User: The target is a bacterial UPF0175 family protein.

Target sequence: MPLVVSDELLLSLGMSEAEIRLELAFLLFERGRCSLARASRFAGVSRLRFQKLLADRGIPIHYGTEEFRQDLKHLNEVGLI

Starting antibody Fv, with heavy (HC) and light (LC) chains each numbered sequentially: VH: QVQLQESGPGLVAPSQSLSITCTVSGFSLTSYEVNWVRQPPGKGLEWLGMISSSGLTAYNSALKSRLSISKDNSKSQVFLKMNSLHTDDTARYYCARRDLFGMDYWGQGTTLTVSS VL: DIVLTQSPASLSASVGETVTITCRASGNVGRRFAWYQQKQGKSPQLLVYYSSMLADGVPSRFSGSGSGTQYSLKINSLQPDDFGSYYCQHYNLNQSTFGGGTKLEIK

Here is the predicted structure of the unmutated complex.
């Protein structure tokens, strides 16, 4: 079942669906729950733009062995490797 | 490639209604909001309103009694209607896609002249 | 509704100079603030989003700054291509406003 945010809640927060998605992407990335590539795709922004936004918020970018493995797994799942 | 293109009547008499169509390509109207902005000759930009990806509309408070924005997601078209036109409504009318942070793609705009 | 007061309304400058355009909001608008460039006869183009972040392809001699109610666009080392009009904008889900604009002309 997909996550849905009502128009009423959006209006009360003053945020678009896209803004909420970006905040969730920051949260999930910062907690190590998804890779940079996955978080940026979820947020609907380019990897370069997402990296700039992370830097603006003071969220460090950690790309190590685990992030590399996750990127390889994703590429394999979508048939690119 | 993201593109927006406005299409309108060009010349309209006072008291009549305006209808402008924004045809988009390279993105889905279910994923992005579209905004309408006008610019009278030699003057600045004025926000008119928007329609969100889910169909929520909002309007410039000074104009909202005369404005209506709708869309057809399957035809990739957004519509602006404005009633009770005045000569002051003479302007170039733009549609623009807004991502999270700003209006990143704009149409070329279409000129409306309101004249007897 | 938020009102944006943009200044100056017009500005003359020479190639190579540094200029600053300011925009004051009637209430706190936070980071939901953008700058646009419009060259004569063309559609506006996004320069700065989220108050201080450069849009893709925008040269680093442009910079946006500010918070709360006070915002600035700075253009270092003006180039011939930079002459035109500039607009600030604030936005949220159901409201958006542009500043009155600044026409930047060659001296």
């Amino acid at each position: 079942m997909p996550l849905v945010v009502s128009d009423e809640l959006l209006l009360s927060l003053g945020m678009s669906e896209a803004e909420i998605r970006l905040e969730l992407a920051f949260l999930l990335f910062e907690r190590g729950r998804c890779s940079l590539a996955r978080a940026s795709r979820f947020a609907g922004v380019s990897r370069l733009r997402f990296q700039k936004l992370l830097a603006d918020r003071g969220i460090p970018i950690h790309y190590g062995t685990e992030e590399f493995r996750q990127d390889l797994k994703h590429l394999n799942e979508v048939g690119l490797i | 490639q993201v593109q927006l293109q406005e299409s309108g009547p060009g010349l309209v008499a006072p008291s009549q209604s305006l209808s402008i169509t924004c045809t988009v390509s390279g993105f889905s109207l279910t994923s992005y909001e579209v905004n309408w902005v006008r610019q009278p000759p030699g003057k600045g930009l004025e926000w008119l309103g928007m329609i969100s990806s889910s169909g929520l509309t909002a309007y410039n408070s000074a104009l909202k009694s005369r404005l209506s924005i709708s869309k057809d997601n399957s035809k990739s078209q957004v519509f602006l209607k404005m009633n009770s036109l005045h000569t002051d409504d003479t302007a170039r009318y733009y549609c623009a896609r807004r991502d999270l942070f700003g209006m990143d793609y704009w149409g070329q705009g279409t000129t409306l002249t309101v004249s007897s | 509704d938020i009102v944006l007061t943009q200044s100056p309304a017009s500005l003359s400058a020479s190639v190579g100079e540094t200029v600053t355009i300011t925009c004051r909001a009637s209430g706190n608008v936070g980071r939901r603030f953008a700058w646009y460039q419009q060259k004569q006869g063309k559609s506006p183009q996004l320069l700065v989003y989220y108050s201080s972040m450069l849009a893709d392809g925008v040269p680093s001699r442009f910079s946006g700054s500010g918070s709360g109610t006070q915002y600035s666009l700075k253009i270092n080392s003006l180039q011939p291509d930079d002459f035109g009009s500039y607009y600030c904008q604030h936005y949220n889900l159901n409201q958006s406003t542009f500043g009155g604009g600044t026409k930047l002309e060659i001296k």

Reply: All structures and binding changes here are computed predictions, unconfirmed by measurement.

User: What happens with LC arginine 32 to asparagine and LC leucine 93 to valine?

Reply: The predicted effect is negative. Neither this candidate nor the starting design has a reliable pose, so contacts cannot explain it. The starting design remains the template that edits build on.

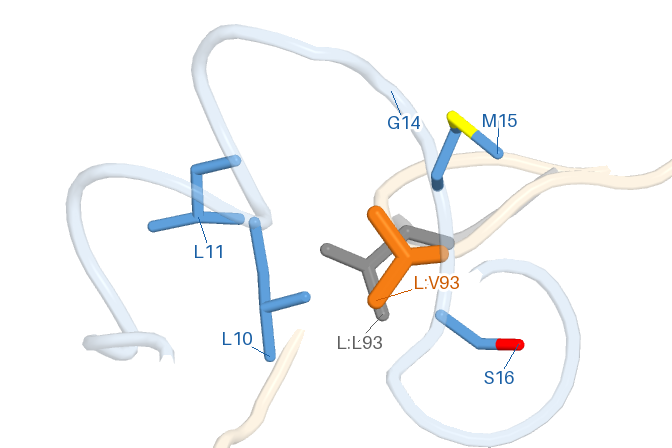
LC leucine 93 to valine is shown with target Leu10, Leu11 and Gly14 to Ser16, with the old side chain gray, the new one orange and the target blue. Here and below, any dashes link polar atoms that lie close in one sampled model; a bond that most other predictions lack is treated as absent in the text.

User: And LC tyrosine 50 to phenylalanine with LC leucine 93 to phenylalanine?

Reply: This is also predicted to be negative. The edits remove a hydroxyl in CDR-L2 and add a ring in CDR-L3, but the pose stays uncertain.

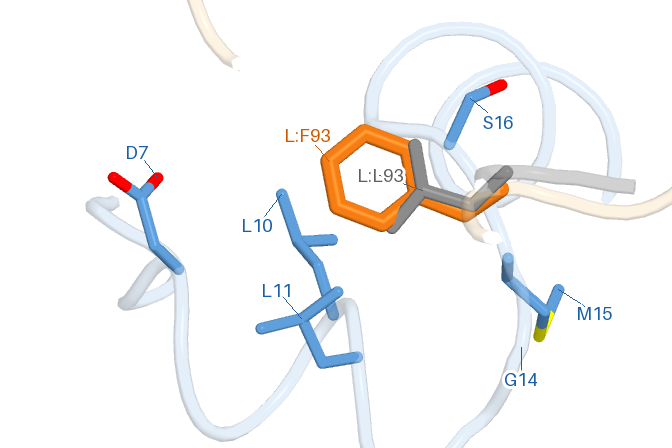
LC leucine 93 to phenylalanine appears with target Leu10, Leu11 and Gly14 to Ser16.

User: What about LC arginine 32 to asparagine with LC leucine 93 to glycine?

Reply: The prediction is negative again, with no dependable pose to show whether the lost charge or the lost leucine matters.

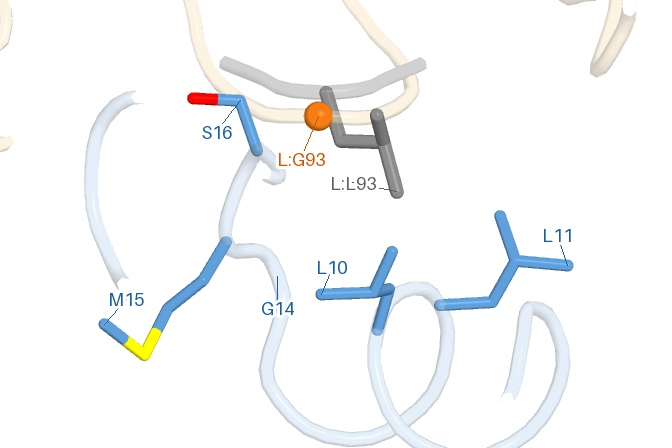
LC leucine 93 to glycine is drawn with target Leu10, Leu11 and Gly14 to Ser16.

User: HC serine 53 to lysine, plus LC asparagine 92 to tyrosine?

Reply: The pair has a negative predicted effect. Both side chains grow, in CDR-H2 and CDR-L3, and the antibody's placement remains unresolved.

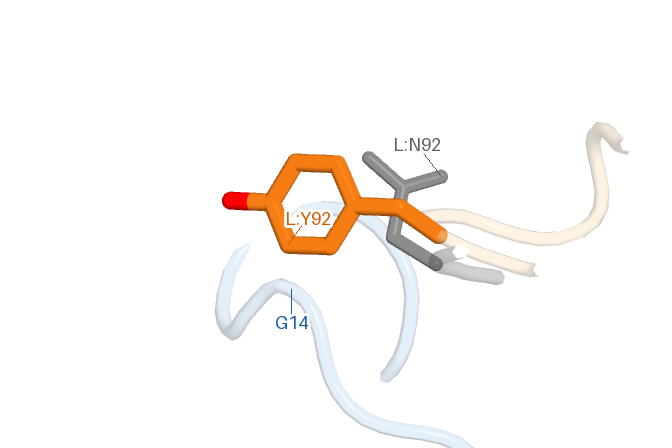
LC asparagine 92 to tyrosine is shown with target Gly14.

User: How about LC tyrosine 50 to valine and LC leucine 54 to tyrosine?

Reply: The predicted effect is neutral. CDR-L2 loses one ring and gains another without settling into a pose, and the template stays.

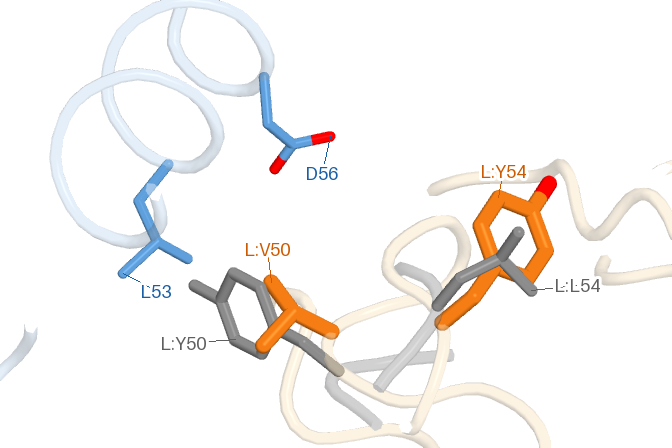
LC tyrosine 50 to valine and leucine 54 to tyrosine appear with target Leu53 and Asp56.

User: HC leucine 100 to tryptophan with LC tyrosine 50 to leucine?

Reply: That comes out negative in the prediction. CDR-H3 gains bulk and CDR-L2 loses a ring, but there are still no trustworthy contacts to interpret.

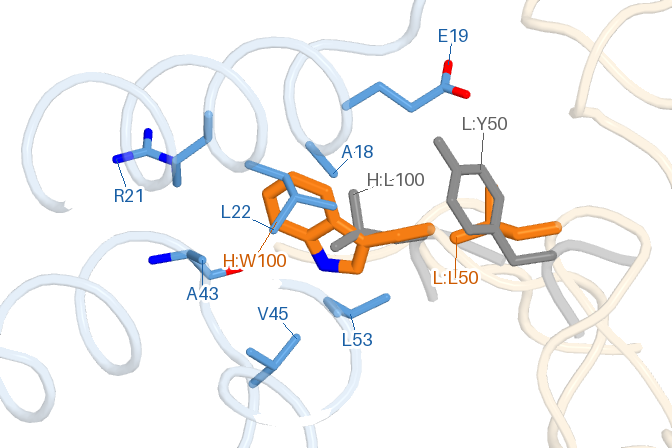
HC leucine 100 to tryptophan and LC tyrosine 50 to leucine are drawn with target residues including Ala18, Glu19, Leu22 and Leu53.

User: What do HC serine 53 to threonine and LC tyrosine 91 to proline do?

Reply: Their predicted effect is strongly positive, and both enter the template. A defined pose emerges, yet neither new residue touches the target consistently. Proline restricts the backbone and may shape CDR-L3, but the two contributions cannot be separated.

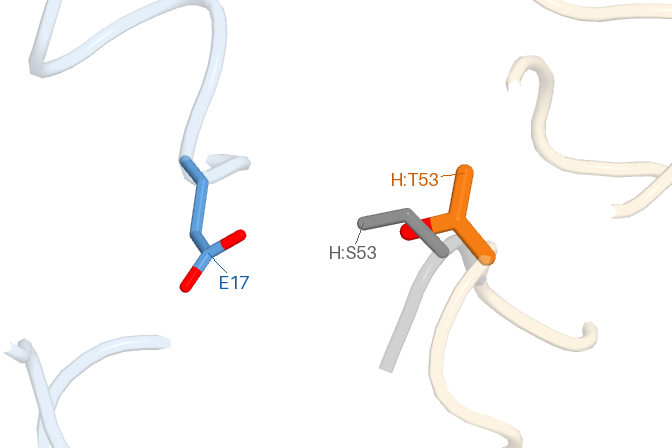
HC serine 53 to threonine is shown with target Glu17.

User: HC leucine 56 to phenylalanine and LC arginine 32 to lysine?

Reply: The predicted effect is negative, although both positions keep their partners. HC Phe56 rests on target Asp7 and Leu11, and LC Lys32 still hydrogen-bonds to the target's Gly14 backbone and forms a salt bridge with Glu19.

Elsewhere, LC Asn94 gains contact with target Leu11, but hydrogen bonds vanish between LC Tyr50 and target Arg57, and between the backbones of LC Leu93 and target Gly14. Those losses may explain why the template is preferred.

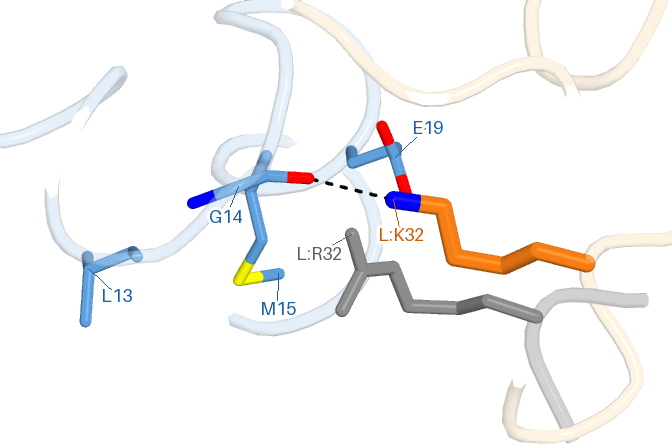
LC arginine 32 to lysine appears with target Leu13, Gly14, Met15 and Glu19.

User: What about HC leucine 56 to tryptophan with HC alanine 58 to leucine?

Reply: The prediction is strongly negative. In the template, HC Leu56 lies against target Asp7 and Leu11, while HC Ala58 only grazes Leu11. Enlarging both leaves no reliable pose, perhaps because there is little room beside that helix.

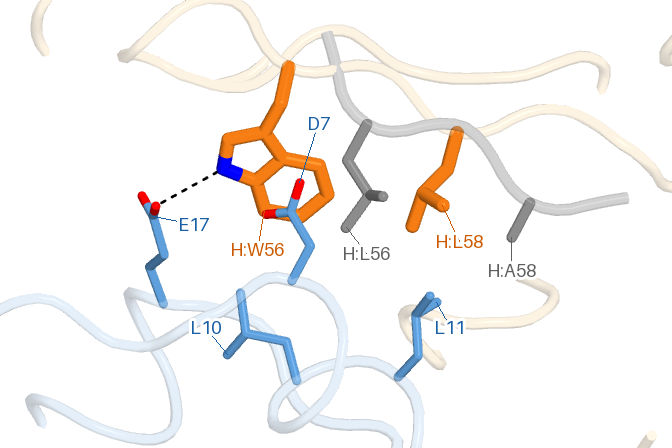
HC leucine 56 to tryptophan and alanine 58 to leucine are drawn with target Asp7, Leu10, Leu11 and Glu17.

User: HC glycine 102 to serine, together with LC asparagine 92 to aspartate?

Reply: A large positive effect is predicted, making this candidate the template. HC position 102 has no lasting target contact before or after, and LC position 92 stays against target Gly14.

The changes lie in their neighbors. HC Phe101 trades target Leu22 for Met15 and hydrogen-bonds through its backbone to Glu19. LC Arg32 exchanges its salt bridge with target Glu19 for a hydrogen bond to the Leu13 backbone, and LC Tyr49 stops packing against target Arg49. The loops may be seated better, though neither edit can be credited alone.

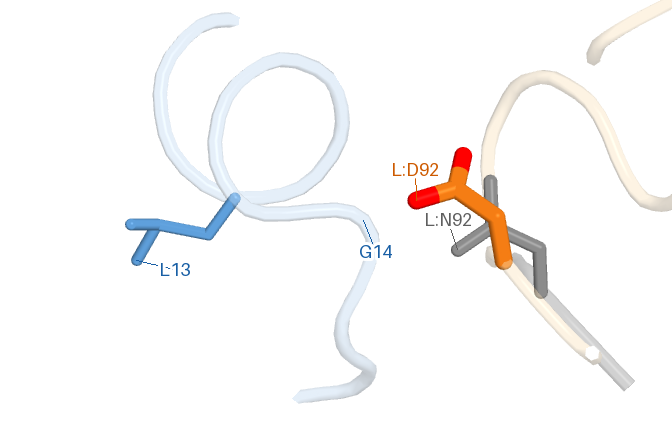
LC asparagine 92 to aspartate is shown with target Leu13 and Gly14.

User: And HC phenylalanine 101 to tryptophan with LC aspartate 92 to glycine?

Reply: This pair is strongly negative in the prediction. HC Trp101 still hydrogen-bonds to target Glu19 and reaches Leu22 and Leu53, but leaves Met15. LC Gly92 loses touch with target Gly14, and LC Tyr50 loses its hydrogen bond to target Glu23. Despite new polar contacts elsewhere, the looser hold on the target's Gly14–Met15 loop may be costly.

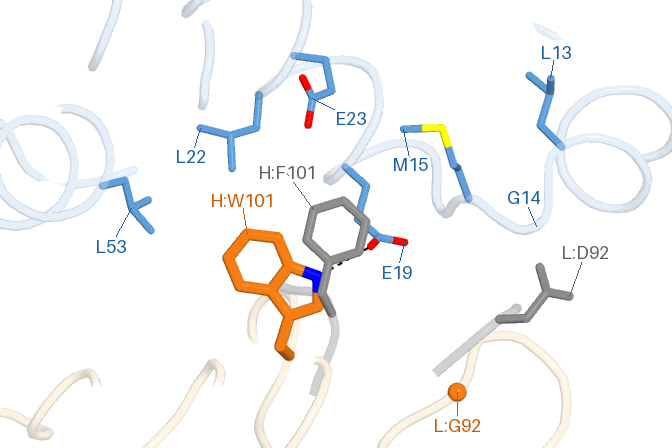
HC phenylalanine 101 to tryptophan and LC aspartate 92 to glycine appear with target residues including Gly14, Met15, Glu19 and Leu22.

User: HC methionine 50 to valine and LC methionine 53 to proline?

Reply: The computed effect is negative. HC position 50 gives up a marginal contact with target Leu11. LC Pro53 keeps target Leu53 and Asp56 but misses Lys52, which the longer methionine reaches. Neighboring LC Ser52 also loses its hydrogen bond to target Asp56, suggesting that proline fits this stretch of CDR-L2 less well, although the HC edit could contribute.

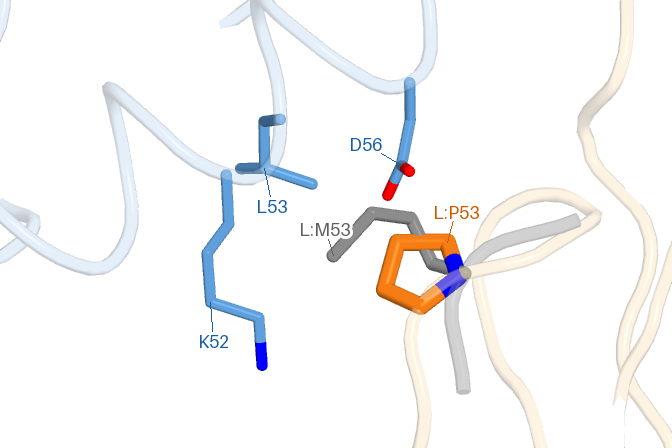
LC methionine 53 to proline is drawn with target Lys52, Leu53 and Asp56.

User: What about HC leucine 56 to tyrosine and HC alanine 58 to isoleucine?

Reply: The predicted effect is strongly negative. The template's HC Leu56 covers target Asp7, Leu10 and Leu11, with HC Ala58 brushing Leu11. Once more, enlarging both leaves the pose uncertain, which is consistent with crowding.

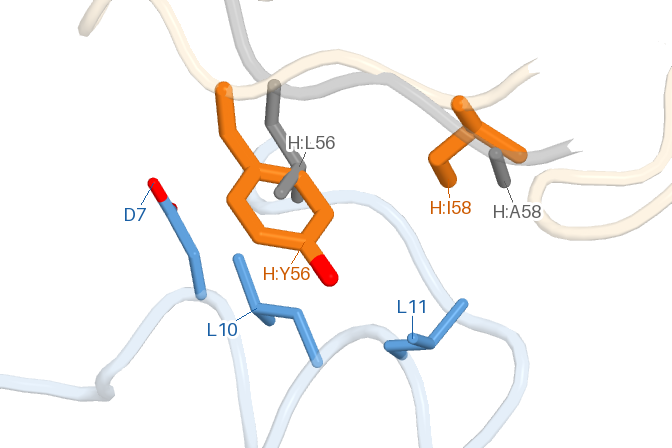
HC leucine 56 to tyrosine and alanine 58 to isoleucine are shown with target Asp7, Leu10 and Leu11.

User: LC arginine 31 to lysine with LC leucine 93 to threonine?

Reply: The prediction shows a large negative effect. LC Lys31 preserves the salt bridge with target Asp56. LC Thr93 keeps the backbone hydrogen bond with target Gly14 and adds a bond to the Ser16 backbone, but no longer reaches Leu10. HC Phe101 also loses target Met15 and its backbone bond to Glu19. The new polar contacts may be poor compensation for the lost hydrophobic packing.

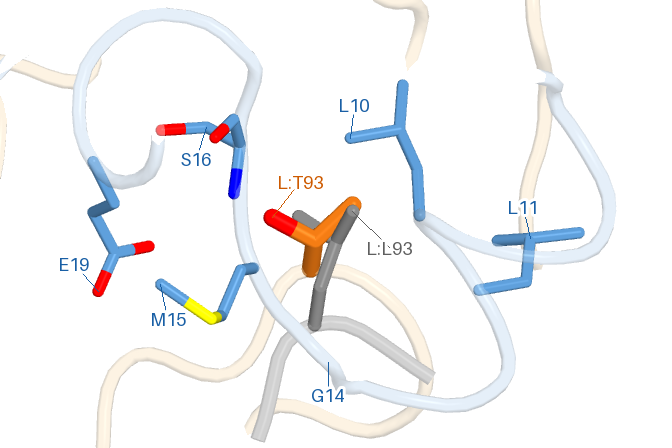
LC leucine 93 to threonine appears with target Leu10, Gly14, Met15 and Ser16.

User: What does LC arginine 32 to serine do by itself?

Reply: Its predicted effect is positive, and it joins the template. LC Arg32 touches target Met15 and hydrogen-bonds to the Leu13 and Gly14 backbones, whereas serine makes no persistent contact. Next door, LC Arg31 gains a hydrogen bond to the target's Asp56 backbone and packs against Arg57, despite their like charges.

Serine may let CDR-L1 settle closer to that helix. This need not hold for any smaller residue, since asparagine here fares worse in the earlier paired edits.

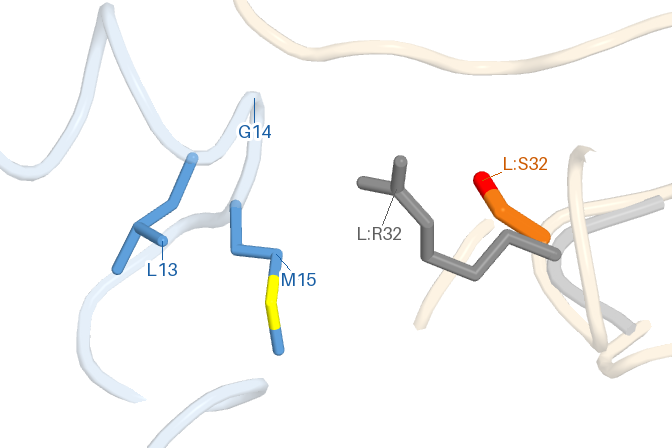
LC arginine 32 to serine is drawn with target Leu13, Gly14 and Met15.

User: LC arginine 31 to isoleucine, plus LC leucine 93 to phenylalanine?

Reply: Together they are predicted to be negative. LC Ile31 loses the salt bridge and hydrogen bond to target Asp56 and the contact with Arg57, merely skimming Glu23. LC Phe93 keeps leucine's contacts and adds target Leu11 and Ser16. Losing the charge pair plausibly outweighs that broader packing, though neither edit is isolated.

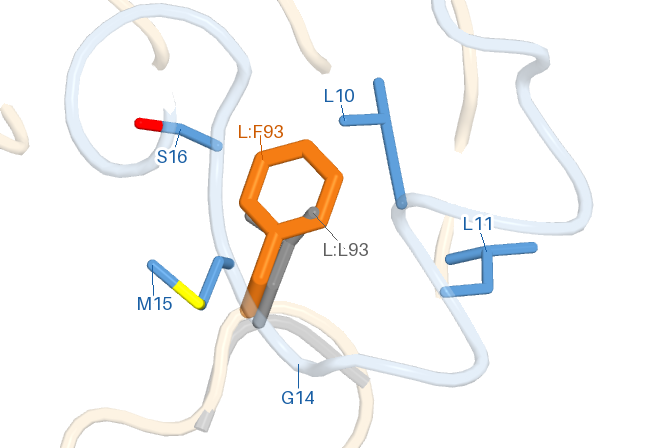
LC leucine 93 to phenylalanine is shown with target Leu10, Leu11 and Gly14 to Ser16.

User: And HC leucine 100 to valine?

Reply: This single edit has a strongly negative predicted effect. HC Leu100 nestles against target Ala18, Glu19 and Leu22, and with valine no reliable pose remains. Valine is shorter and branches nearer the backbone, so leucine's reach and shape probably matter more than hydrophobicity alone.

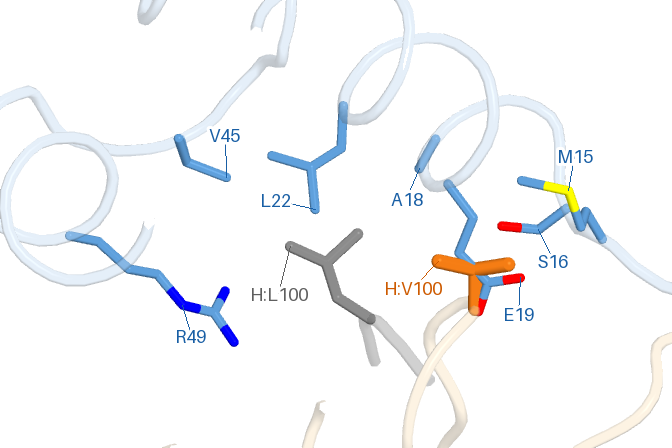
HC leucine 100 to valine is overlaid on the template's pose, with target residues including Ala18, Glu19 and Leu22.

User: Which design is best overall, and what does this target want?

Reply: The best is the current template, with a confident modelled interface and a strongly positive predicted effect relative to the start. It carries HC Thr53 and Ser102, and LC Ser32, Pro91 and Asp92.

Final sequence: VH: QVQLQESGPGLVAPSQSLSITCTVSGFSLTSYEVNWVRQPPGKGLEWLGMISTSGLTAYNSALKSRLSISKDNSKSQVFLKMNSLHTDDTARYYCARRDLFSMDYWGQGTTLTVSS VL: DIVLTQSPASLSASVGETVTITCRASGNVGRSFAWYQQKQGKSPQLLVYYSSMLADGVPSRFSGSGSGTQYSLKINSLQPDDFGSYYCQHPDLNQSTFGGGTKLEIK

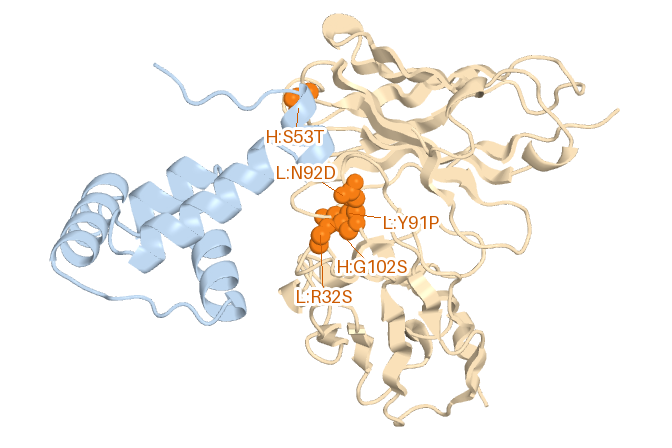
The whole final complex shows the target in pale blue and the binder in pale orange, with side chains that differ from the start as orange spheres.

The predictions favor hydrophobic side chains of matching size at the core: HC Leu100 against target Ala18, Glu19 and Leu22, HC Phe101 against target Met15 and Glu19, and HC Leu56 against target Asp7 and Leu11. LC Leu93 covers target Leu10 and Met15 and pairs backbones with Gly14, which LC Asp92 also touches.

Around these, opposite charges meet: HC Arg98 with target Glu19, HC Asp99 with target Arg49, and LC Arg31 with target Asp56. LC Tyr50 supplies a ring against target Phe26 and Leu53 and hydrogen bonds to Glu23 and Arg57. LC Tyr49 and Ser52 hydrogen-bond to target Arg49 and Asp56 respectively, while LC Met53 lies along target Lys52, Leu53 and Asp56.

The predictions also favor serine over arginine at LC position 32 and keeping both accepted pairs of edits, whose benefit seems largely indirect. They weigh most directly against shortening HC Leu100. Paired edits also caution against enlarging HC positions 56 and 58 together, putting tryptophan at HC 101 or proline at LC 53, shrinking LC Leu93, and removing the charge at LC 31.